The target is the bacterial ribonuclease VapC.

Target sequence: MSYLLDTNVCIKLLNNSNLAVTHRLALQQPGEIYLCTVVQFELYYGAYRSSQIESNLAILKRFFQQFAILHFSEKSAAIAGQIRAQLSALGTPIGPYDLQIAAIALANNLVLVTHNTTEFSRVPNLQIEDWEL

Starting minibinder sequence: MNKEELKEKAKSKNFRLNFLLLVLAVISPIETDEQKENFDFLIKLFAKELGIEDVEEFKKFVEEQRKKGVDADEFIELLVEFVEKQ

A model of the two together, with the target as the first chain:
């Protein structure tokens, strides 16, 4: 089974704040875990607003090298558009960056790893795991 | 484990990721019980990965470097020396 990590999971790995996430990551094979450019964007924002910009950027670059990185492709864009239309019609929209992450997971048949199960459960057909237990 | 064997393991992305997490835990504040438990887990994980039989000696080594306030490069160098003595 292959996984896409959301931004908060990455933060918990980087700051050592959740044993269950770290333990679950240690069990995975290399190449079974992906990040995406939307998650990279959010982590870069965190680094650029921090008190230690240069140090945090260096850490992020090393962190990103450990994963295959997925882009918001044309296929992802079509999926995101469809989901946005569906959720808007139901009056239950999700955040636009979360929508893009979900679309990338669907486009690549990945399980999304997130603790924000309430929001992501709105996305039809999205497989979700919560590694925080 | 010798230096050449360690370099070969460092070609693995999974090893490098777990190693980065250990380095971050050594150089970062530990403020919560869960961070302490995560640190202890990483020490045990790396004792196993590096073939270290005396886990308590390794734990003391890692904790000493943290107390000294070493940076990432210093820790990496000292870790290589520790592993070569095994």
């Amino acid at each position: 089974m292959s996984y896409l990590l959301d931004t908060n999971v990455c933060i918990k790995l980087l700051n050592n704040s959740n044993l269950a996430v770290t333990h679950r990551l240690a069990l995975q094979q290399p190449g079974e875990i992906y990040l995406c450019t939307v998650v990279q964007f959010e982590l870069y924002y965190g680094a650029y607003r921090s008190s230690q910009i240069e140090s945090n950027l260096a850490i992020l670059k090393r962190f990103f090298q450990q994963f295959a990185i997925l882009h918001f492709s044309e296929k992802s864009a079509a999926i995101a558009g469809q989901i946005r239309a569906q959720l808007s019609a139901l009056g239950t929209p999700i955040g636009p960056y979360d929508l893009q992450i979900a679309a990338i997971a669907l486009a690549n048949n990945l399980v999304l790893v997130t603790h924000n199960t309430t929001e992501f459960s709105r996305v039809p057909n999205l497989q979700i795991e919560d590694w925080e237990l | 484990m010798n230096k050449e064997e360690l370099k070969e393991k460092a070609k693995s992305k999974n090893f490098r990721l777990n190693f980065l997490l250990l380095v971050l835990a050594v150089i970062s504040p530990i403020e919560t019980d869960e961070q302490k438990e995560n640190f202890d887990f990483l020490i045990k994980l790396f004792a196993k990965e590096l073939g270290i039989e005396d886990v308590e000696e390794f734990k003391k080594f890692v904790e000493e470097q943290r107390k000294k306030g070493v940076d990432a490069d210093e820790f990496i160098e000292l870790l290589v020396e520790f592993v070569e003595k095994q």

Every structure and binding outcome described here is a computed prediction, not a measurement.

## Step 1: F41->E

What happens when the binder trades an aromatic ring for a negative charge with F41->E? The replacement is expected to hurt badly, so the starting design stays as the parent, the design that replacements are made on. F41 lies against the target's L19, T22, H23 and A26, whereas the variant has no reliable placement on VapC. A charged carboxylate is probably a poor cover for this largely nonpolar helix face.

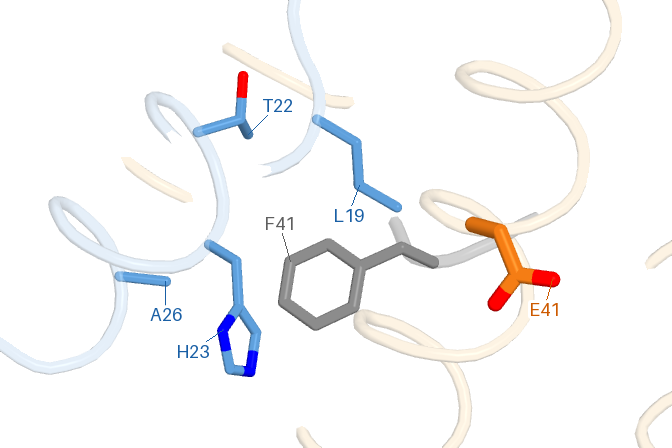
F41->E beside the target's L19, T22, H23 and A26, with the old side chain in gray, the new one in orange and target residues in blue. The close-ups each come from a single predicted structure, whose polar contacts are dashed; a bond that most other predictions lack is treated as absent in the text.

## Step 2: L24->I

Does moving a side chain's branch point, with L24->I, matter? It is expected to make little difference, and the parent stays. Leucine and isoleucine both rest against the target's L14 and I59, a hydrophobic patch that seems to accept either shape.

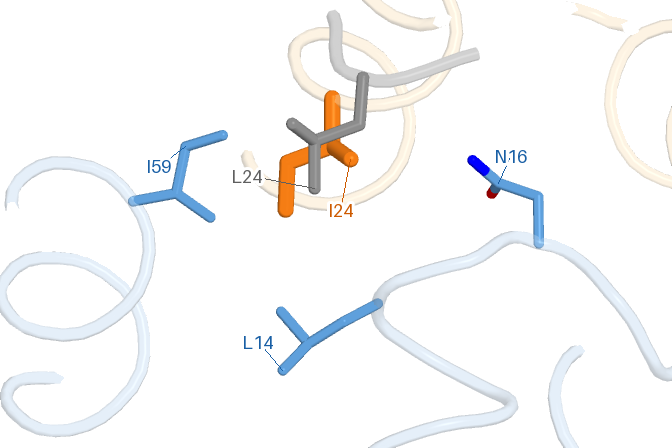
L24->I with the target's L14, N16 and I59.

## Step 3: A25->I and N38->D

How does the binder fare with A25->I and N38->D together? The pair is expected to hurt a great deal and is dropped. In the parent, A25 only grazes the target's N16, while N38 nestles against target N16 and T22, hydrogen bonding to the backbone of the first and to the second. The variant cannot be positioned with confidence. Added bulk at 25 or a partly buried charge at 38 could be responsible.

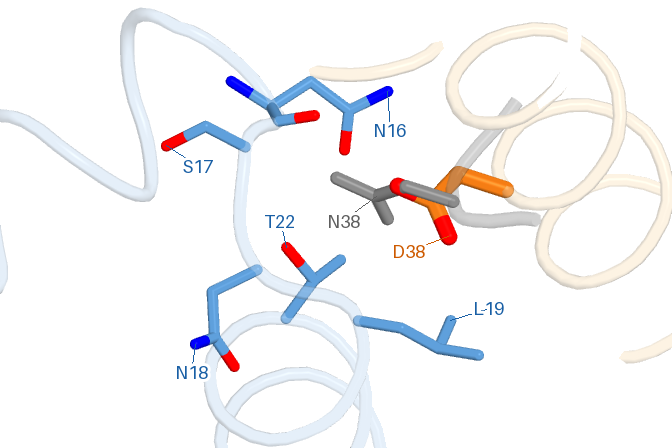
N38->D among the target's N16, S17, N18, L19 and T22.

## Step 4: A25->I and E34->Y

What if A25->I comes with E34->Y? This is also expected to hurt severely, leaving the parent unchanged. The binder's E34 sits along the target's loop residues S17 and N18 and hydrogen bonds to the backbone of target L19. Tyrosine may be unable to reproduce that bond, but with no dependable model of the complex, its effect cannot be separated from the isoleucine's.

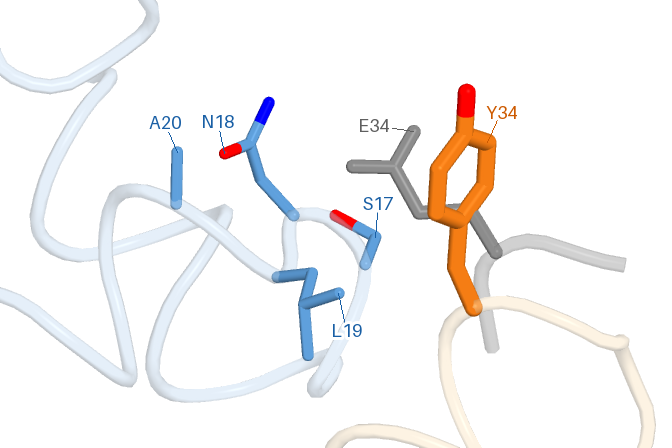
E34->Y near the target's S17, N18, L19 and A20.

## Step 5: L24->F and N38->H

What do two new rings, L24->F and N38->H, bring? They are expected to hurt substantially, and neither is kept. The binder's L24 had met target L14 and I59, and its N38 had bonded to target N16 and T22. No convincing bound arrangement emerges afterward, and either ring might be crowding its site.

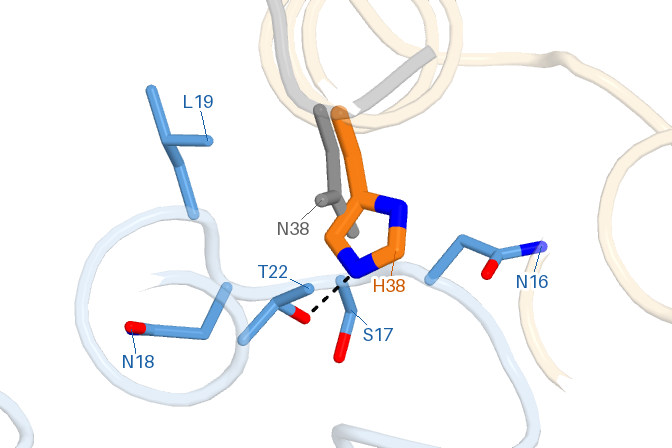
N38->H with the target's N16, S17, N18, L19 and T22.

## Step 6: N14->K and L24->I

What comes of combining N14->K with L24->I? The combination is expected to help, and it becomes the parent. The binder's N14 hardly reached target L25 and Q28, but the longer lysine hydrogen bonds to the backbone of Q28. Binder I24 keeps the contacts with target L14 and I59, and binder I27 now leans on I59 too. Since L24->I alone changed little, the lysine is the likelier source of the gain, though the two may cooperate.

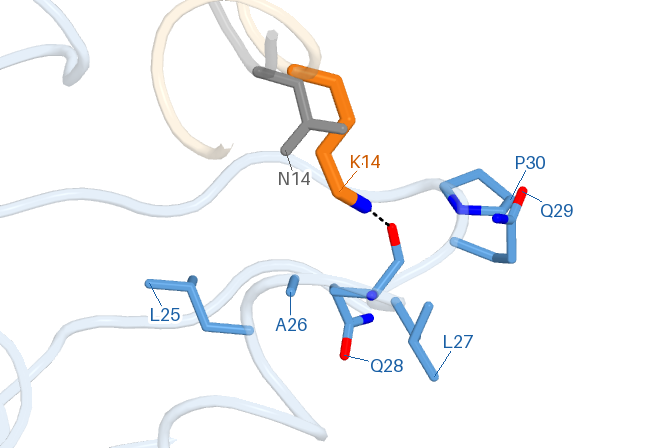
N14->K beside the target's stretch from L25 to P30, including Q28.

## Step 7: N38->Y

How does the new parent respond to N38->Y alone? Tyrosine is expected to hurt greatly, so asparagine stays. N38 fits against the target's N16 and T22 and hydrogen bonds to T22, while the variant finds no trustworthy fit. The space where this target loop meets the helix is probably too tight for a large ring.

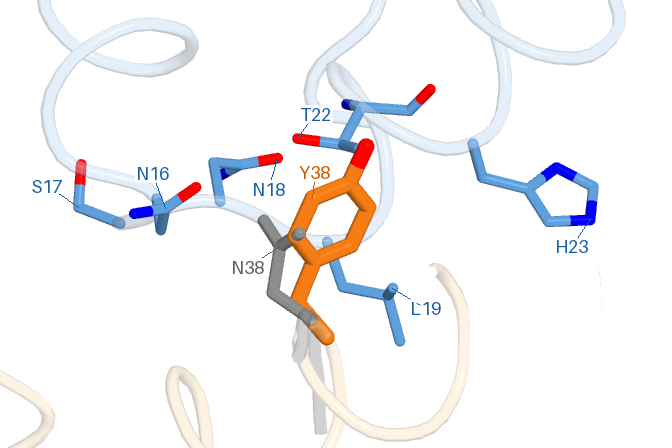
N38->Y, with the variant overlaid on the parent's pose, near the target's N16, L19, T22 and H23.

## Step 8: E34->K

What does reversing a charge with E34->K do? It is expected to hurt and is not carried forward. Glutamate's contacts with target S17 and N18 and its bond to the target L19 backbone give way to a lysine that merely brushes target N16 and S17. Binder N38 gains a hydrogen bond to target N16, apparently too little compensation. Backbone NH groups at the start of a helix suit an acceptor such as glutamate, a role lysine cannot fill.

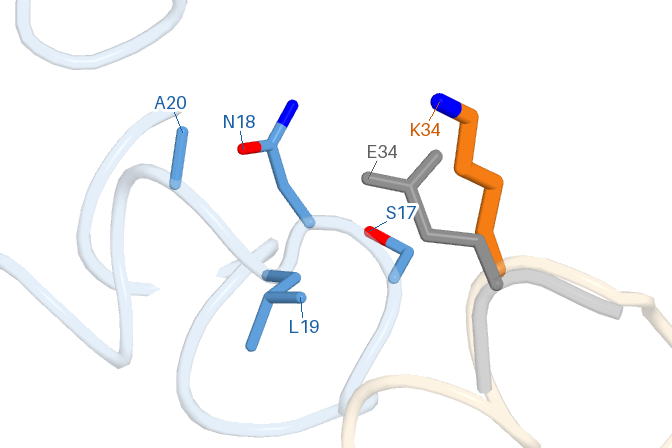
E34->K next to the target's S17, N18, L19 and A20.

## Step 9: F41->Y

Does adding a hydroxyl through F41->Y change anything? The expected effect is about neutral, and the parent keeps F41. Tyrosine still covers the target's L19, T22 and H23, although it loses A26, and binder Q35 slips off target N16. Set beside the glutamate result, this suggests that the ring is the useful feature.

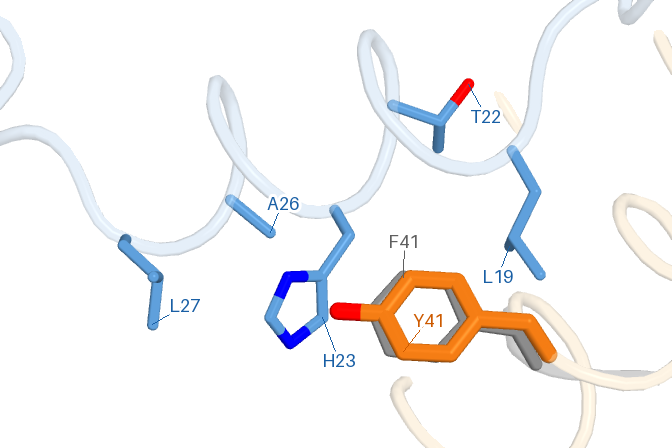
F41->Y against the target's L19, T22, H23, A26 and L27.

## Step 10: K14->R and A25->Q

Where do the longer side chains of K14->R and A25->Q lead? They are expected to hurt sharply and are discarded. Arginine rests on target P30, giving up lysine's bond to the target Q28 backbone. Glutamine presses on target N16 and hydrogen bonds to it, where alanine made scant contact, and binder N38 picks up target L19. With gains as well as a loss, the contacts do not explain so large a drop.

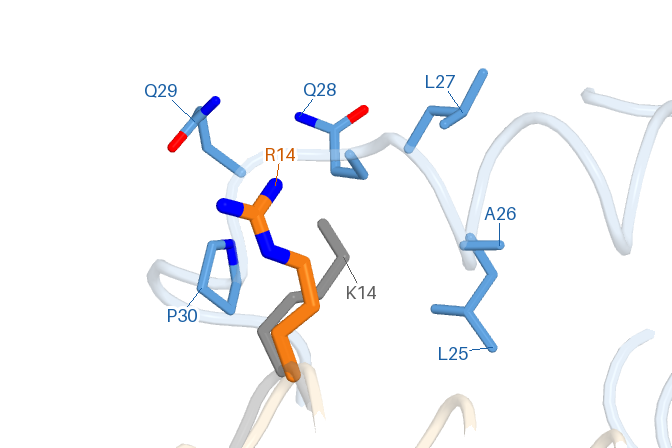
K14->R along the target's L25 to P30 segment.

## Step 11: A25->T

What about a modest enlargement on its own, A25->T? It is expected to hurt, so alanine remains. Threonine makes fuller contact with the target's N16, which alanine only skims, but more contact need not mean a better fit. Threonine may crowd the loop, or it may suit the binder's helix less well than alanine does.

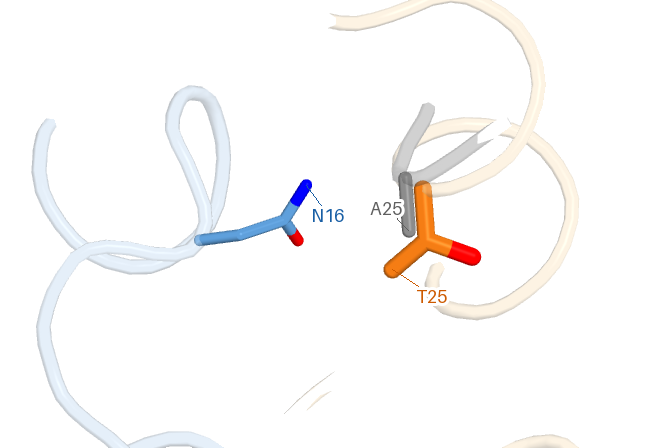
A25->T facing the target's N16.

## Step 12: R16->H

How does R16->H play out? The replacement is expected to hurt, and the parent retains arginine. Both side chains make only marginal contact with target Q66 in these models, so the local picture explains little. Elsewhere, a salt bridge between binder D73 and target R62 disappears, which hints at an indirect cost.

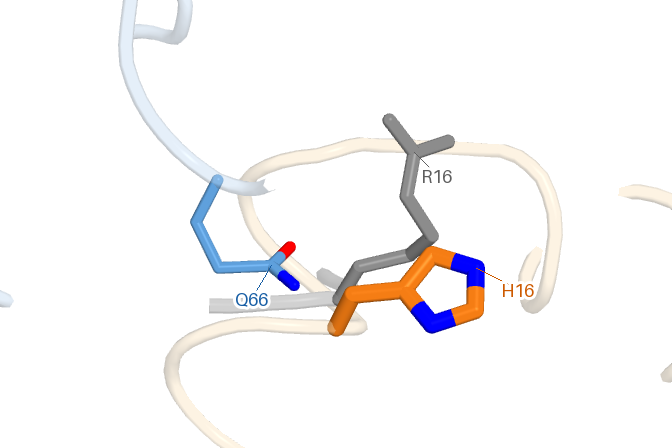
R16->H near the target's Q66.

## Step 13: K14->R and N38->I

What if K14->R is paired with N38->I? The two are expected neither to help nor to hurt appreciably, and the parent stands. Arginine again exchanges the target Q28 bond for contact with P30. Isoleucine loses target T22 but lies along target N16, S17, N18 and L19. Binder Q35 and L42 also lose their respective contacts with target N16 and T22.

Position 38 can evidently manage without a side-chain hydrogen bond, although opposing effects could be cancelling. The result also casts suspicion on A25->Q in step 10.

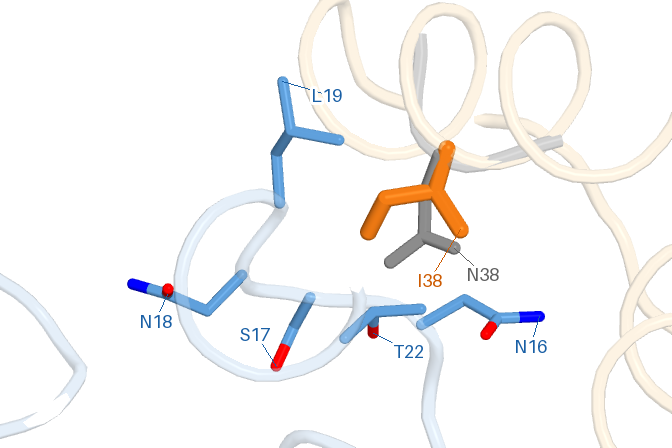
N38->I among the target's N16, S17, N18, L19 and T22.

## Step 14: N38->K

How does a flexible, positive side chain do, with N38->K? It is expected to hurt heavily and is set aside. The parent's contacts with target N16 and T22 give way to a complex too uncertain to interpret. Lysine is probably too long for this niche, and its charge would be costly to shield from water.

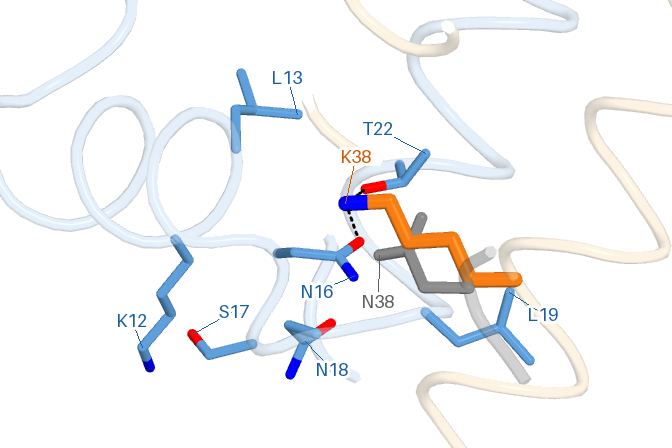
N38->K with nearby target residues, including K12, L13, N16 and T22.

## Step 15: N18->L

What follows when the binder swaps an amide for a hydrocarbon with N18->L? Leucine is expected to help, and this design becomes the parent. The asparagine touched target A26, while leucine reaches both L25 and A26, plausibly a better match for those nonpolar side chains. Binder R16 and N38 gain hydrogen bonds to target Q66 and N16 respectively, though binder I27 leaves target I59 and binder Q35 no longer rests on target N16.

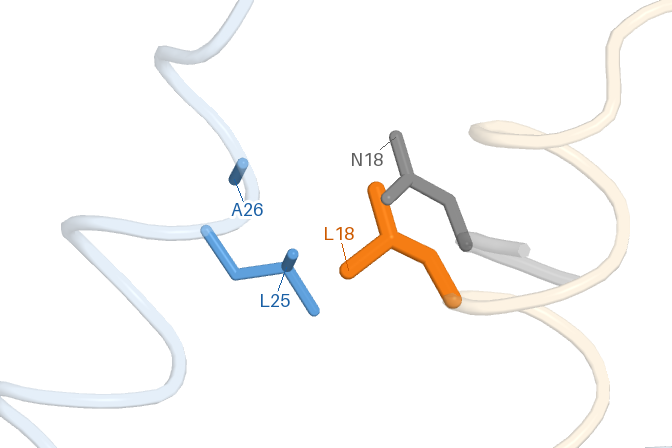
N18->L on the binder, beside the target's L25 and A26.

## Step 16: I24->M

Does an unbranched side chain, I24->M, shift the balance? It is expected to leave binding much as it was, so isoleucine is retained. Methionine holds on to target I59 but loses target L14. The position appears tolerant of medium-sized hydrophobic residues.

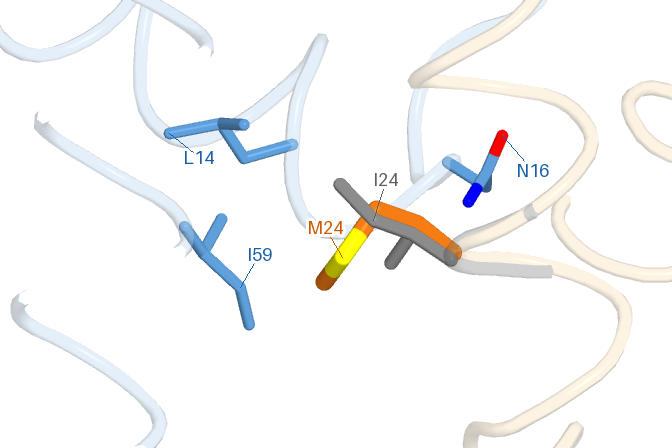
I24->M with the target's L14, N16 and I59.

## Step 17: N38->V

What is the effect of a small, branched side chain, N38->V? It is expected to help, and the replacement is kept. Valine gives up asparagine's hydrogen bonds to target N16 and T22, yet stays against both and adds target N18 and L19. Binder L42 loses its contact with T22. A compact nonpolar group probably fills this niche without the cost of stripping water from an amide.

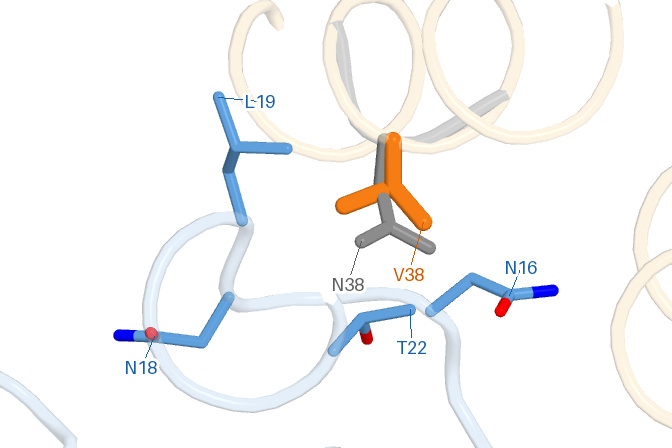
N38->V among the target's N16, N18, L19 and T22.

## What VapC wants from a binder

The best design carries N14->K, N18->L, L24->I and N38->V. It is predicted to be a far better binder than the starting design, and its interface is modelled with confidence.

Final sequence: MNKEELKEKAKSKKFRLLFLLLVIAVISPIETDEQKEVFDFLIKLFAKELGIEDVEEFKKFVEEQRKKGVDADEFIELLVEFVEKQ

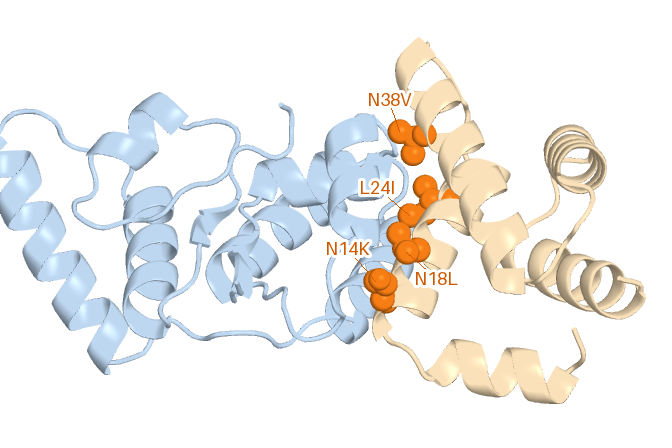
The whole final complex, with the target in pale blue, the binder in pale orange and the side chains that differ from the start as orange spheres.

The predictions favor a hydrophobic face on the binder's second helix. L17 meets target L25, F63, Q66 and F67, L20 meets target R62 and F63, and L21 meets target L13, although these three binder positions were never varied. Leucine at 18 extends that face to target A26, and position 24 accepts leucine, isoleucine or methionine. At the edges, the models favor lysine at 14, bonding to the backbone of target A26 and Q28, and arginine over histidine at 16, near target Q66.

On the third helix, they favor glutamate at 34 for the target L19 backbone, a compact residue at 38, with valine the best of those tried, and phenylalanine or tyrosine at 41 over target L19, T22 and H23.

They argue against glutamate at 41, lysine at 34, and tyrosine or lysine at 38. Position 25 looks best left as alanine: every design that enlarged it fared worse, although only threonine was tested alone.